The target is a response regulatory domain-containing protein from Candidatus Aeolococcaceae. Its site is a largely nonpolar patch of helix and adjoining loop, bordered by charged side chains.

Target sequence: MTDVDNSPILVVEDDDLVRSFLCRALAGIYADVDACATGKDALRAVDARRFGAILLDGLLPDTHGIELAKQLIVHPKATRSGICFVSGSLRHPLVMRDGVSALPKPLRLRELLEAVGLLISWSKDTASAPAARLAALNVLSAGLLVT

The starting binder is a 70-residue minibinder: MTAAEIWDRQFDLFIRLFRIKLRNLNEIARIRASGSGSEDSARRIARFRRRIEILDDRLEVILNYLVANQ

Predicted complex (target, then binder):
């Protein structure tokens, strides 16, 4: 990596303050940070271009983050997109497996930046079969569904 | 300077230092991927590790401030 990391990042978060915090933190490291507030807009964004990492709130106004993640894992343009959930039901970060990870709310800046860095590295170097990624998601979902 | 302005400056500094830490980690990874086990490679990795240690100490101080003040 030479200078600014050009991997595009998508933030999917309906809370204006959380979305602004995520975008501000990430924009200091990554040149291309995009954001939206709904699952429908996230799917539209992924249809339009590829992302190295996608941060998902666990609950969105039009869908659950887990259901959106299932769609993304099998989406032709998102097979290499790392996924990080941001959830109020977690107490500790969940370590990335097959490009799927999670962070608790309230967000801790160091944990956020470390998690995204691992997802971007994964997106550049590693491919995981959709079945392995869905299995990783199922493990994470047990912790994410407790609200 | 106001408390809010100080906090914002510390937040931006944290992000900038973290970016520098990532650059150092990437350089270590690049040297290891080259497959060289030379003394020169080991000295270069050690130099990057010392810079990361200094950065981590500074990042911890800034993070404690950011948490305590918001």
């Amino acid at each position: 990596m030479t200078d600014v990391d050009n991997s595009p990042i998508l933030v999917v978060e309906d809370d204006d303050l959380v979305r602004s915090f995520l975008c501000r933190a990430l924009a200091g490291i990554y040149a291309d940070v995009d954001a939206c507030a709904t699952g429908k807009d996230a799917l539209r964004a992924v249809d339009a271009r590829r992302f190295g990492a996608i941060l998902l709130d666990g609950l969105l106004p039009d869908t659950h983050g887990i259901e959106l993640a299932k769609q993304l894992i099998v989406h032709p343009k998102a097979t290499r997109s790392g996924i990080c959930f941001v959830s109020g039901s977690l107490r500790h970060p969940l370590v990335m497996r097959d490009g799927v990870s999670a962070l608790p709310k309230p967000l801790r800046l160091r944990e956020l930046l470390e998690a995204v860095g691992l997802l971007i590295s994964w997106s550049k170097d590693t491919a995981s079969a959709p079945a392995a990624r869905l299995a990783a998601l199922n493990v994470l979902s047990a912790g994410l569904l407790v609200t | 300077m106001t408390a809010a302005e100080i906090w914002d400056r510390q937040f931006d500094l944290f992000i900038r230092l973290f970016r520098i830490k990532l650059r150092n980690l990437n350089e270590i990874a690049r040297i290891r991927a080259s497959g060289s086990g030379s003394e020169d490679s080991a000295r270069r990795i050690a130099r990057f590790r010392r810079r990361i240690e200094i950065l981590d100490d500074r990042l911890e101080v800034i993070l404690n401030y950011l948490v305590a003040n918001q």

The binder's first helix lays F11, F14, I15, F18 and L22 across a surface that includes the target's F21, A25, I29, L109 and L113. At the edges, binder D8 and D12 form salt bridges with target R24, and E60, on the second helix, pairs with target R110. All structures and binding outcomes described here are computational predictions, not assay results.

The first variant is F11L/D56E. Binder F11 packs against target F21, R24, A25 and L109, while D56, on the second helix, only grazes target R110. Once the pair is introduced, the predicted interaction weakens sharply, and no reliable pose emerges. Leucine may fill the site less well than a phenyl ring, though this variant cannot separate the two changes.

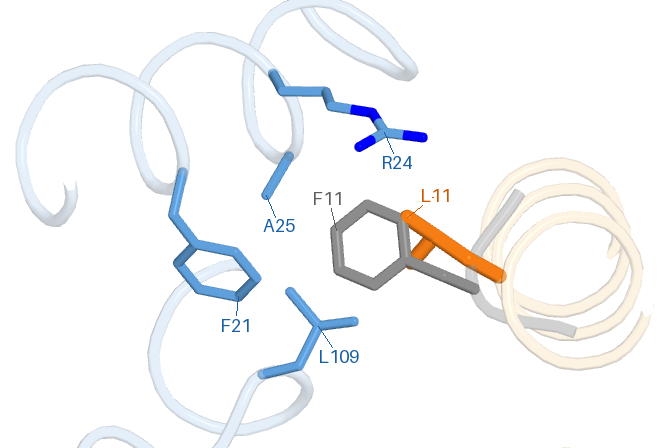
F11L beside target F21, R24, A25 and L109, with the old side chain gray, the new one orange and target residues blue. Only one of the repeated predictions is pictured each time, with dashes for its possible hydrogen bonds; the text counts only contacts that most of the models share.

L22R/D56M changes a first-helix leucine resting on target I29, along with the same lightly engaged aspartate. With these changes, the binder is predicted to hold the target far less firmly. No dependable pose is found. A charge beside nonpolar I29 could be costly, as could the loss of an acid near R110.

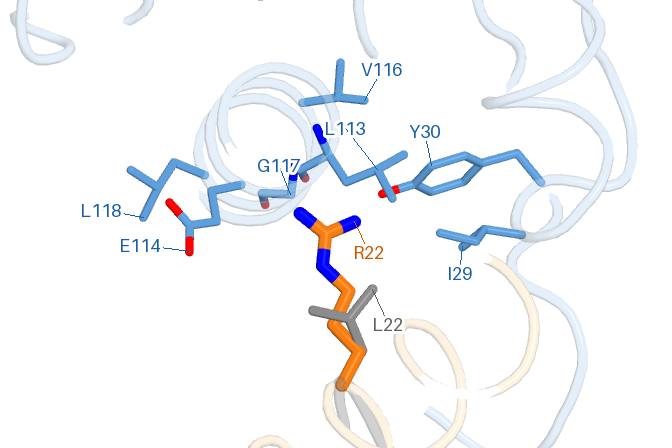
L22R, laid onto the earlier pose, with target residues including I29, L113 and E114.

G37T alters a binder loop residue that has no steady contact with the target. After this change, the binder shows parity in predicted affinity with the running best, which remains the starting design. Threonine makes no lasting contact either, so the loop apparently accepts a branched side chain without benefit.

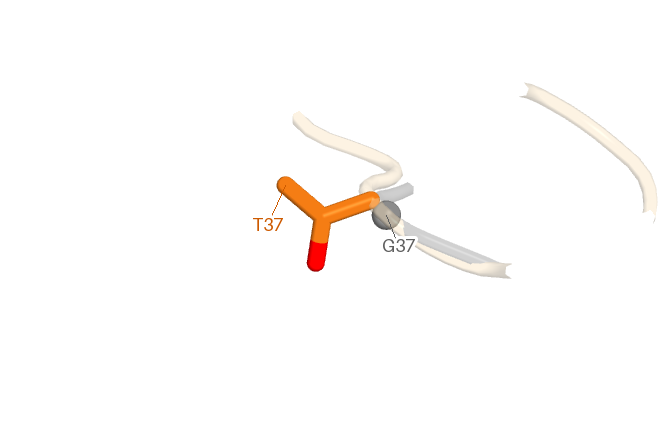
G37T, with the old binder laid onto the new pose and no target residue near enough to draw.

I15S/K21Y changes two first-helix residues. I15 packs against target A25, G28, I29, L109 and L113, whereas binder K21 just brushes target E114. Once both are introduced, the modelled interaction weakens greatly and the pose becomes uncertain. Small, polar serine probably leaves a greasy surface uncovered, although the tyrosine may contribute.

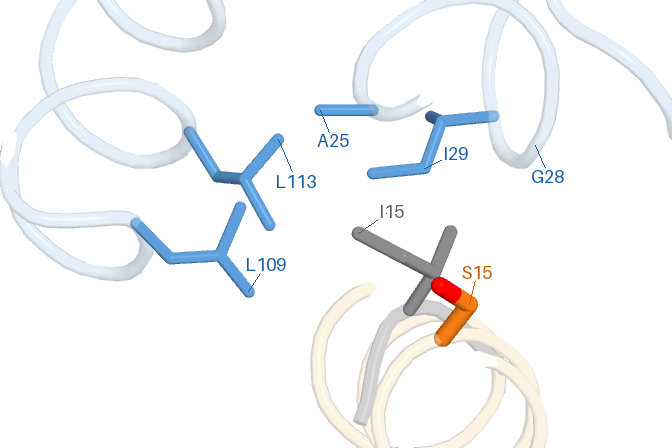
I15S, laid onto the earlier pose, with target A25, G28, I29, L109 and L113.

F11Y adds a hydroxyl to the ring that sits among target F21, R24, A25 and L109. With this change alone, the binder is expected to hold the target much less firmly. It has no convincing pose. The site may lack room for the hydroxyl, or a partner to repay its removal from water.

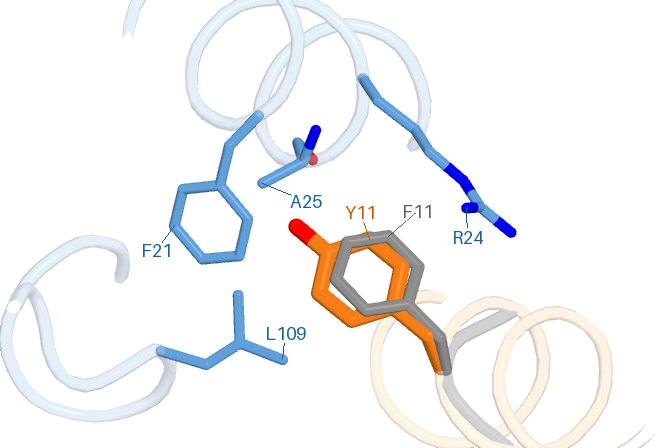
F11Y, laid onto the earlier pose, with target F21, R24, A25 and L109.

L63G removes a second-helix side chain that packs against target R110. After this change, the binder shows a large gain in predicted affinity, and the variant becomes the running best. G63 only skims target R108, but binder W7 now packs on target F21, D56 packs on R110, and N64 hydrogen-bonds to R108. Binder I15 loses contact with L109 and L113. Glycine usually destabilizes helices, so the benefit plausibly comes from removing bulk and letting the binder settle differently.

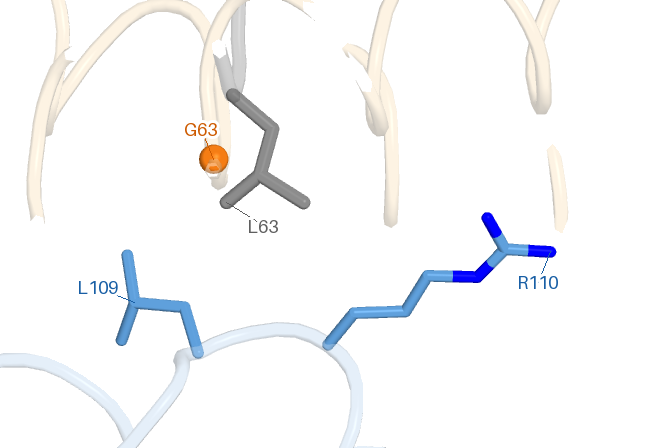
L63G with target L109 and R110.

W7Y, made on this new background, replaces the first-helix tryptophan lying against target F21. Once it is introduced, the predicted interaction persists essentially unaltered. The smaller ring scarcely reaches F21, and binder R23 loses its packing and salt bridge with target D3, which suggests that both contacts are peripheral. W7 stays.

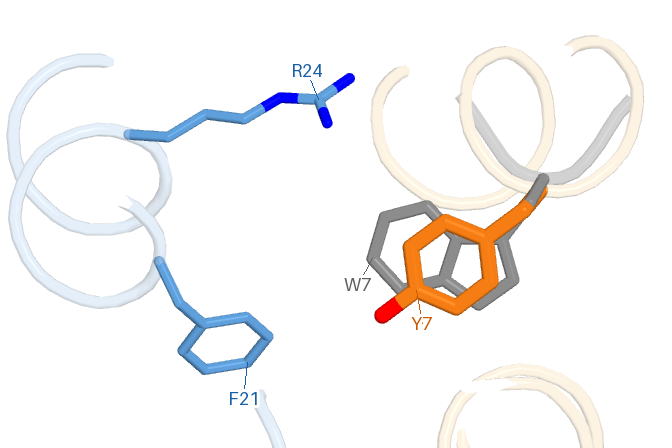
W7Y with target F21 and R24.

R23Y replaces the first-helix arginine that packs and pairs with target D3. With tyrosine there, the modelled binder holds the target about as firmly. Y23 finds no steady partner, binder V67 gains target P106, and binder F14 loses target L113. The bridge to D3 seems to be worth little, as is common for exposed ion pairs. The change is not kept.

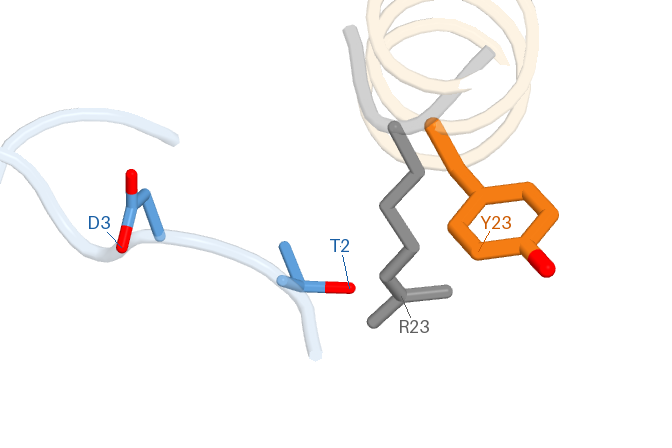
R23Y with target T2 and D3.

D56E lengthens an aspartate that now packs against target R110 and forms a salt bridge with it. After this change, predicted affinity is level with the running best, which stands. E56 makes no steady contact, and the binder's F14 and R23 let go of target L113 and D3, respectively. This tolerance points to F11L as the likelier cause of the first variant's loss, although the background differs.

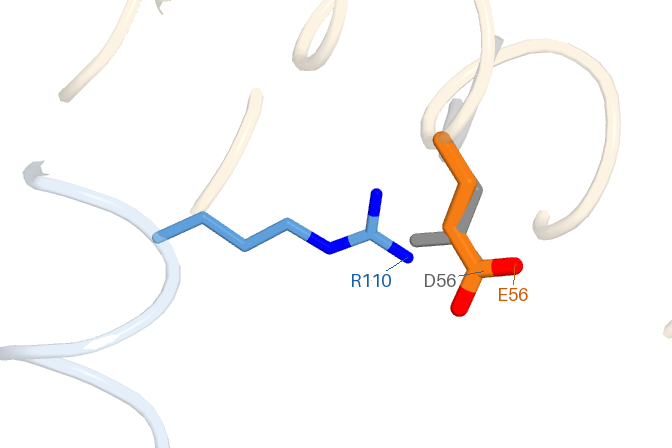
D56E with target R110.

E27R reverses the charge at a first-helix position with no lasting target contact. Once it is introduced, the computed interaction remains much the same, and the change is set aside. R27 is also unengaged and presumably faces solvent. Binder R23 again parts from target D3 at no evident cost.

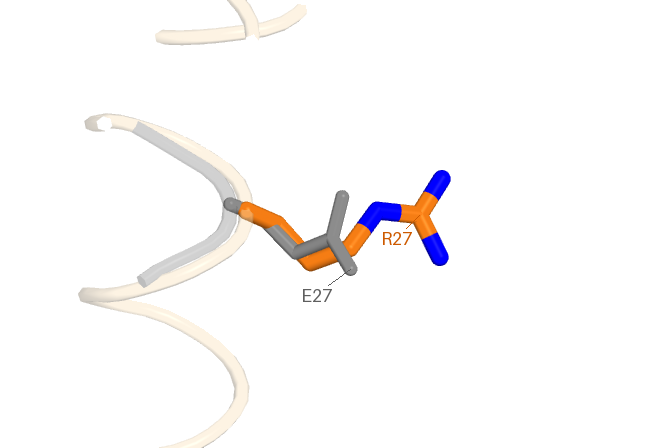
E27R, with no target residue near enough to draw.

F11M/E60K replaces the phenylalanine set against target F21, R24, A25 and L109, and the glutamate that pairs with target R110. With both changes, the binder is predicted to hold the target far less firmly. M11 keeps F21, R24 and A25 but misses L109, K60 has no steady partner, and binder R23 picks up target T2. Incomplete packing and a positive charge in place of R110's partner could each be responsible.

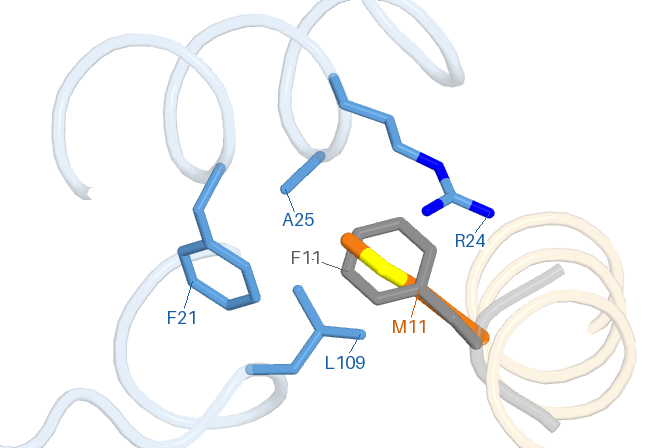
F11M with target F21, R24, A25 and L109.

F11D/Q70A changes the same phenylalanine and the binder's terminal glutamine, which has no steady target contact. After these changes, the binder shows a large loss in predicted affinity, with no trustworthy pose. Aspartate is the likelier cause, since it puts a short, charged group on a mostly nonpolar surface, but it is not tested alone.

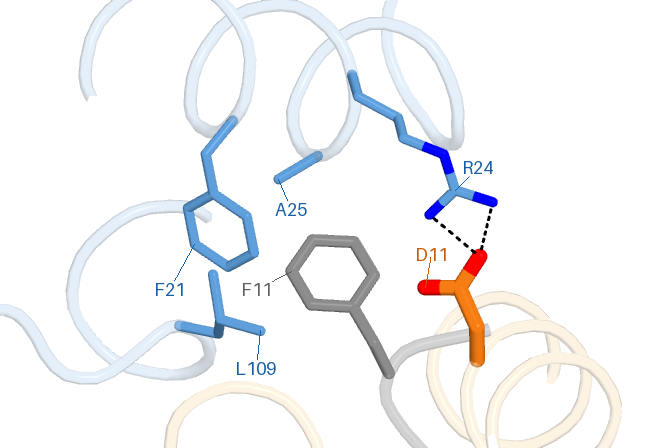
F11D with target F21, R24, A25 and L109.

D12N/L22I alters the binder aspartate bridging to target R24 and the leucine against target I29. Once the pair is introduced, the predicted interaction holds steady, and neither change is carried forward. N12 hydrogen-bonds to R24 and I22 still packs on I29, while binder R23 loses its packing on target D3. Each replacement appears to preserve enough of the original chemistry.

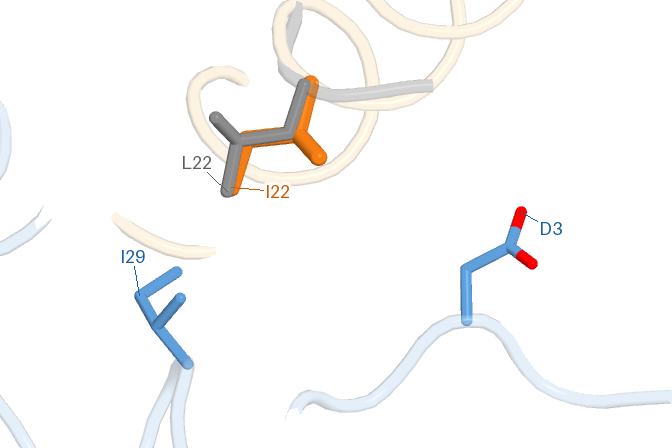
L22I with target D3 and I29.

R23D/D56E changes the binder residues paired with target D3 and R110, respectively. With both, the binder is expected to hold the target about as firmly, so the running best stands. D23 sits near the like-charged D3, E56 hardly meets R110, and binder K21 no longer lies close to the similarly positive R110. Charges at these edges may matter little, or their effects may offset each other.

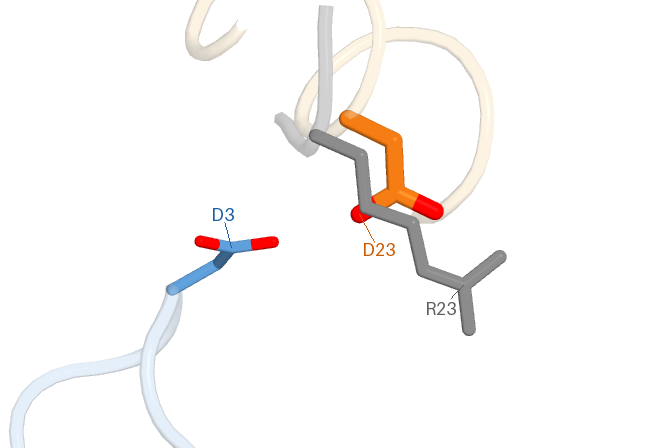
R23D with target D3.

I15F/R23M replaces the isoleucine, which in the running best packs on target A25 and G28, and the arginine paired with target D3. After these changes, predicted affinity falls far below the running best. F15 additionally reaches I29 and L113, M23 is unengaged, and binder W7 gains target R24 while V67 and Q70 gain target F21. However, binder F11 loses F21 and L109, and D12 loses its bridge to R24. Since other changes at position 23 are tolerated, the bulky ring probably shifts the helix out of its preferred seat.

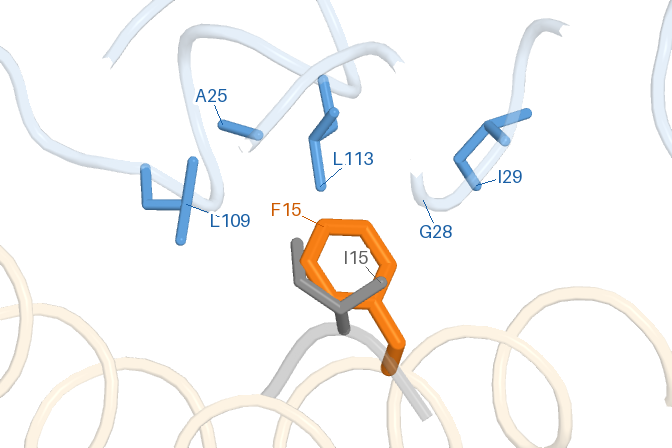
I15F with target A25, G28, I29, L109 and L113.

I15T puts a smaller, polar side chain in place of the isoleucine over target A25 and G28. Once it is introduced, the predicted interaction weakens. T15 packs on G28 and I29, and binder W7, L59 and E60 gain contacts with target R24, R110 and R108, respectively. Yet F11 and D12 lose the same contacts as in I15F/R23M. Isoleucine's size and nonpolar shape seem to keep these neighbors in position.

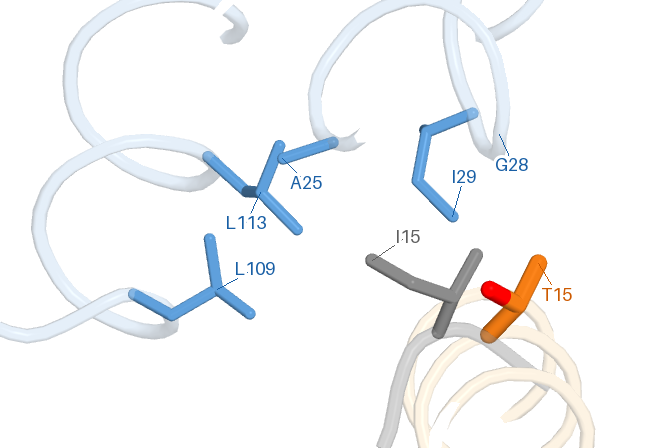
I15T with target A25, G28, I29, L109 and L113.

F18Y/V67Y changes a first-helix ring packed on target L113 and E114 and a second-helix valine packed on target R108. With the two tyrosines, the binder is predicted to hold the target more firmly, and the variant becomes the running best. Y18 keeps the old packing and adds a hydrogen bond to the backbone of E114. Y67 spreads across P106, L107 and R108, and binder I15 regains target L109. Either the new hydrogen bond or the broader loop coverage could explain the gain.

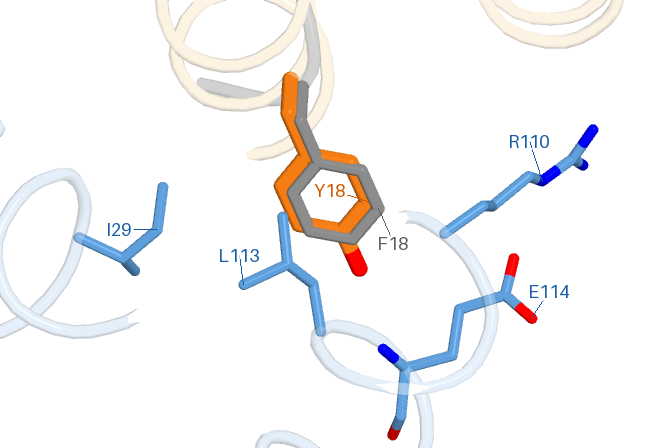
F18Y with target I29, R110, L113 and E114.

The best design overall carries L63G/F18Y/V67Y. Its modelled interface is confident, and its predicted binding is far better than that of the starting design.

Final sequence: MTAAEIWDRQFDLFIRLYRIKLRNLNEIARIRASGSGSEDSARRIARFRRRIEILDDRLEVIGNYLYANQ

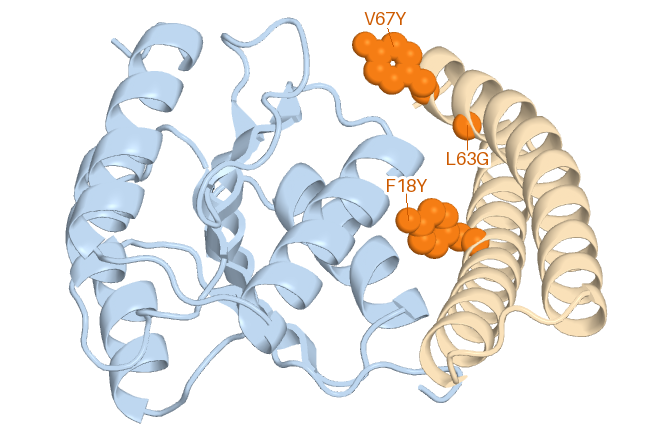
The whole final complex, with the target pale blue, the binder pale orange and side chains that differ from the start as orange spheres.

The predictions favor a binder whose first helix carries a closely fitted nonpolar face. Position 11 is best served by phenylalanine against target F21, R24, A25 and L109, and position 15 by isoleucine over A25, G28 and L109. Every variant that alters either fares worse, so polar, smaller or bulkier replacements there are best avoided. Binder F14 and an aromatic ring at position 18 extend this face to target L113, and position 22 accepts leucine or isoleucine.

On the second helix, the predictions favor glycine over leucine at position 63. They also favor tyrosine at 67, against the target's P106–R108 loop, together with tyrosine at 18, whose hydrogen bond reaches the target backbone. Binder D8, D12, D56 and N64 supply polar partners for target R24, R110 and R108, with some latitude at 12 and 56. The changes tried at 7, 23, 27 and 37 offer no predicted gain, while positive charges at 22 and 60 deserve caution, though each is tested only alongside another change.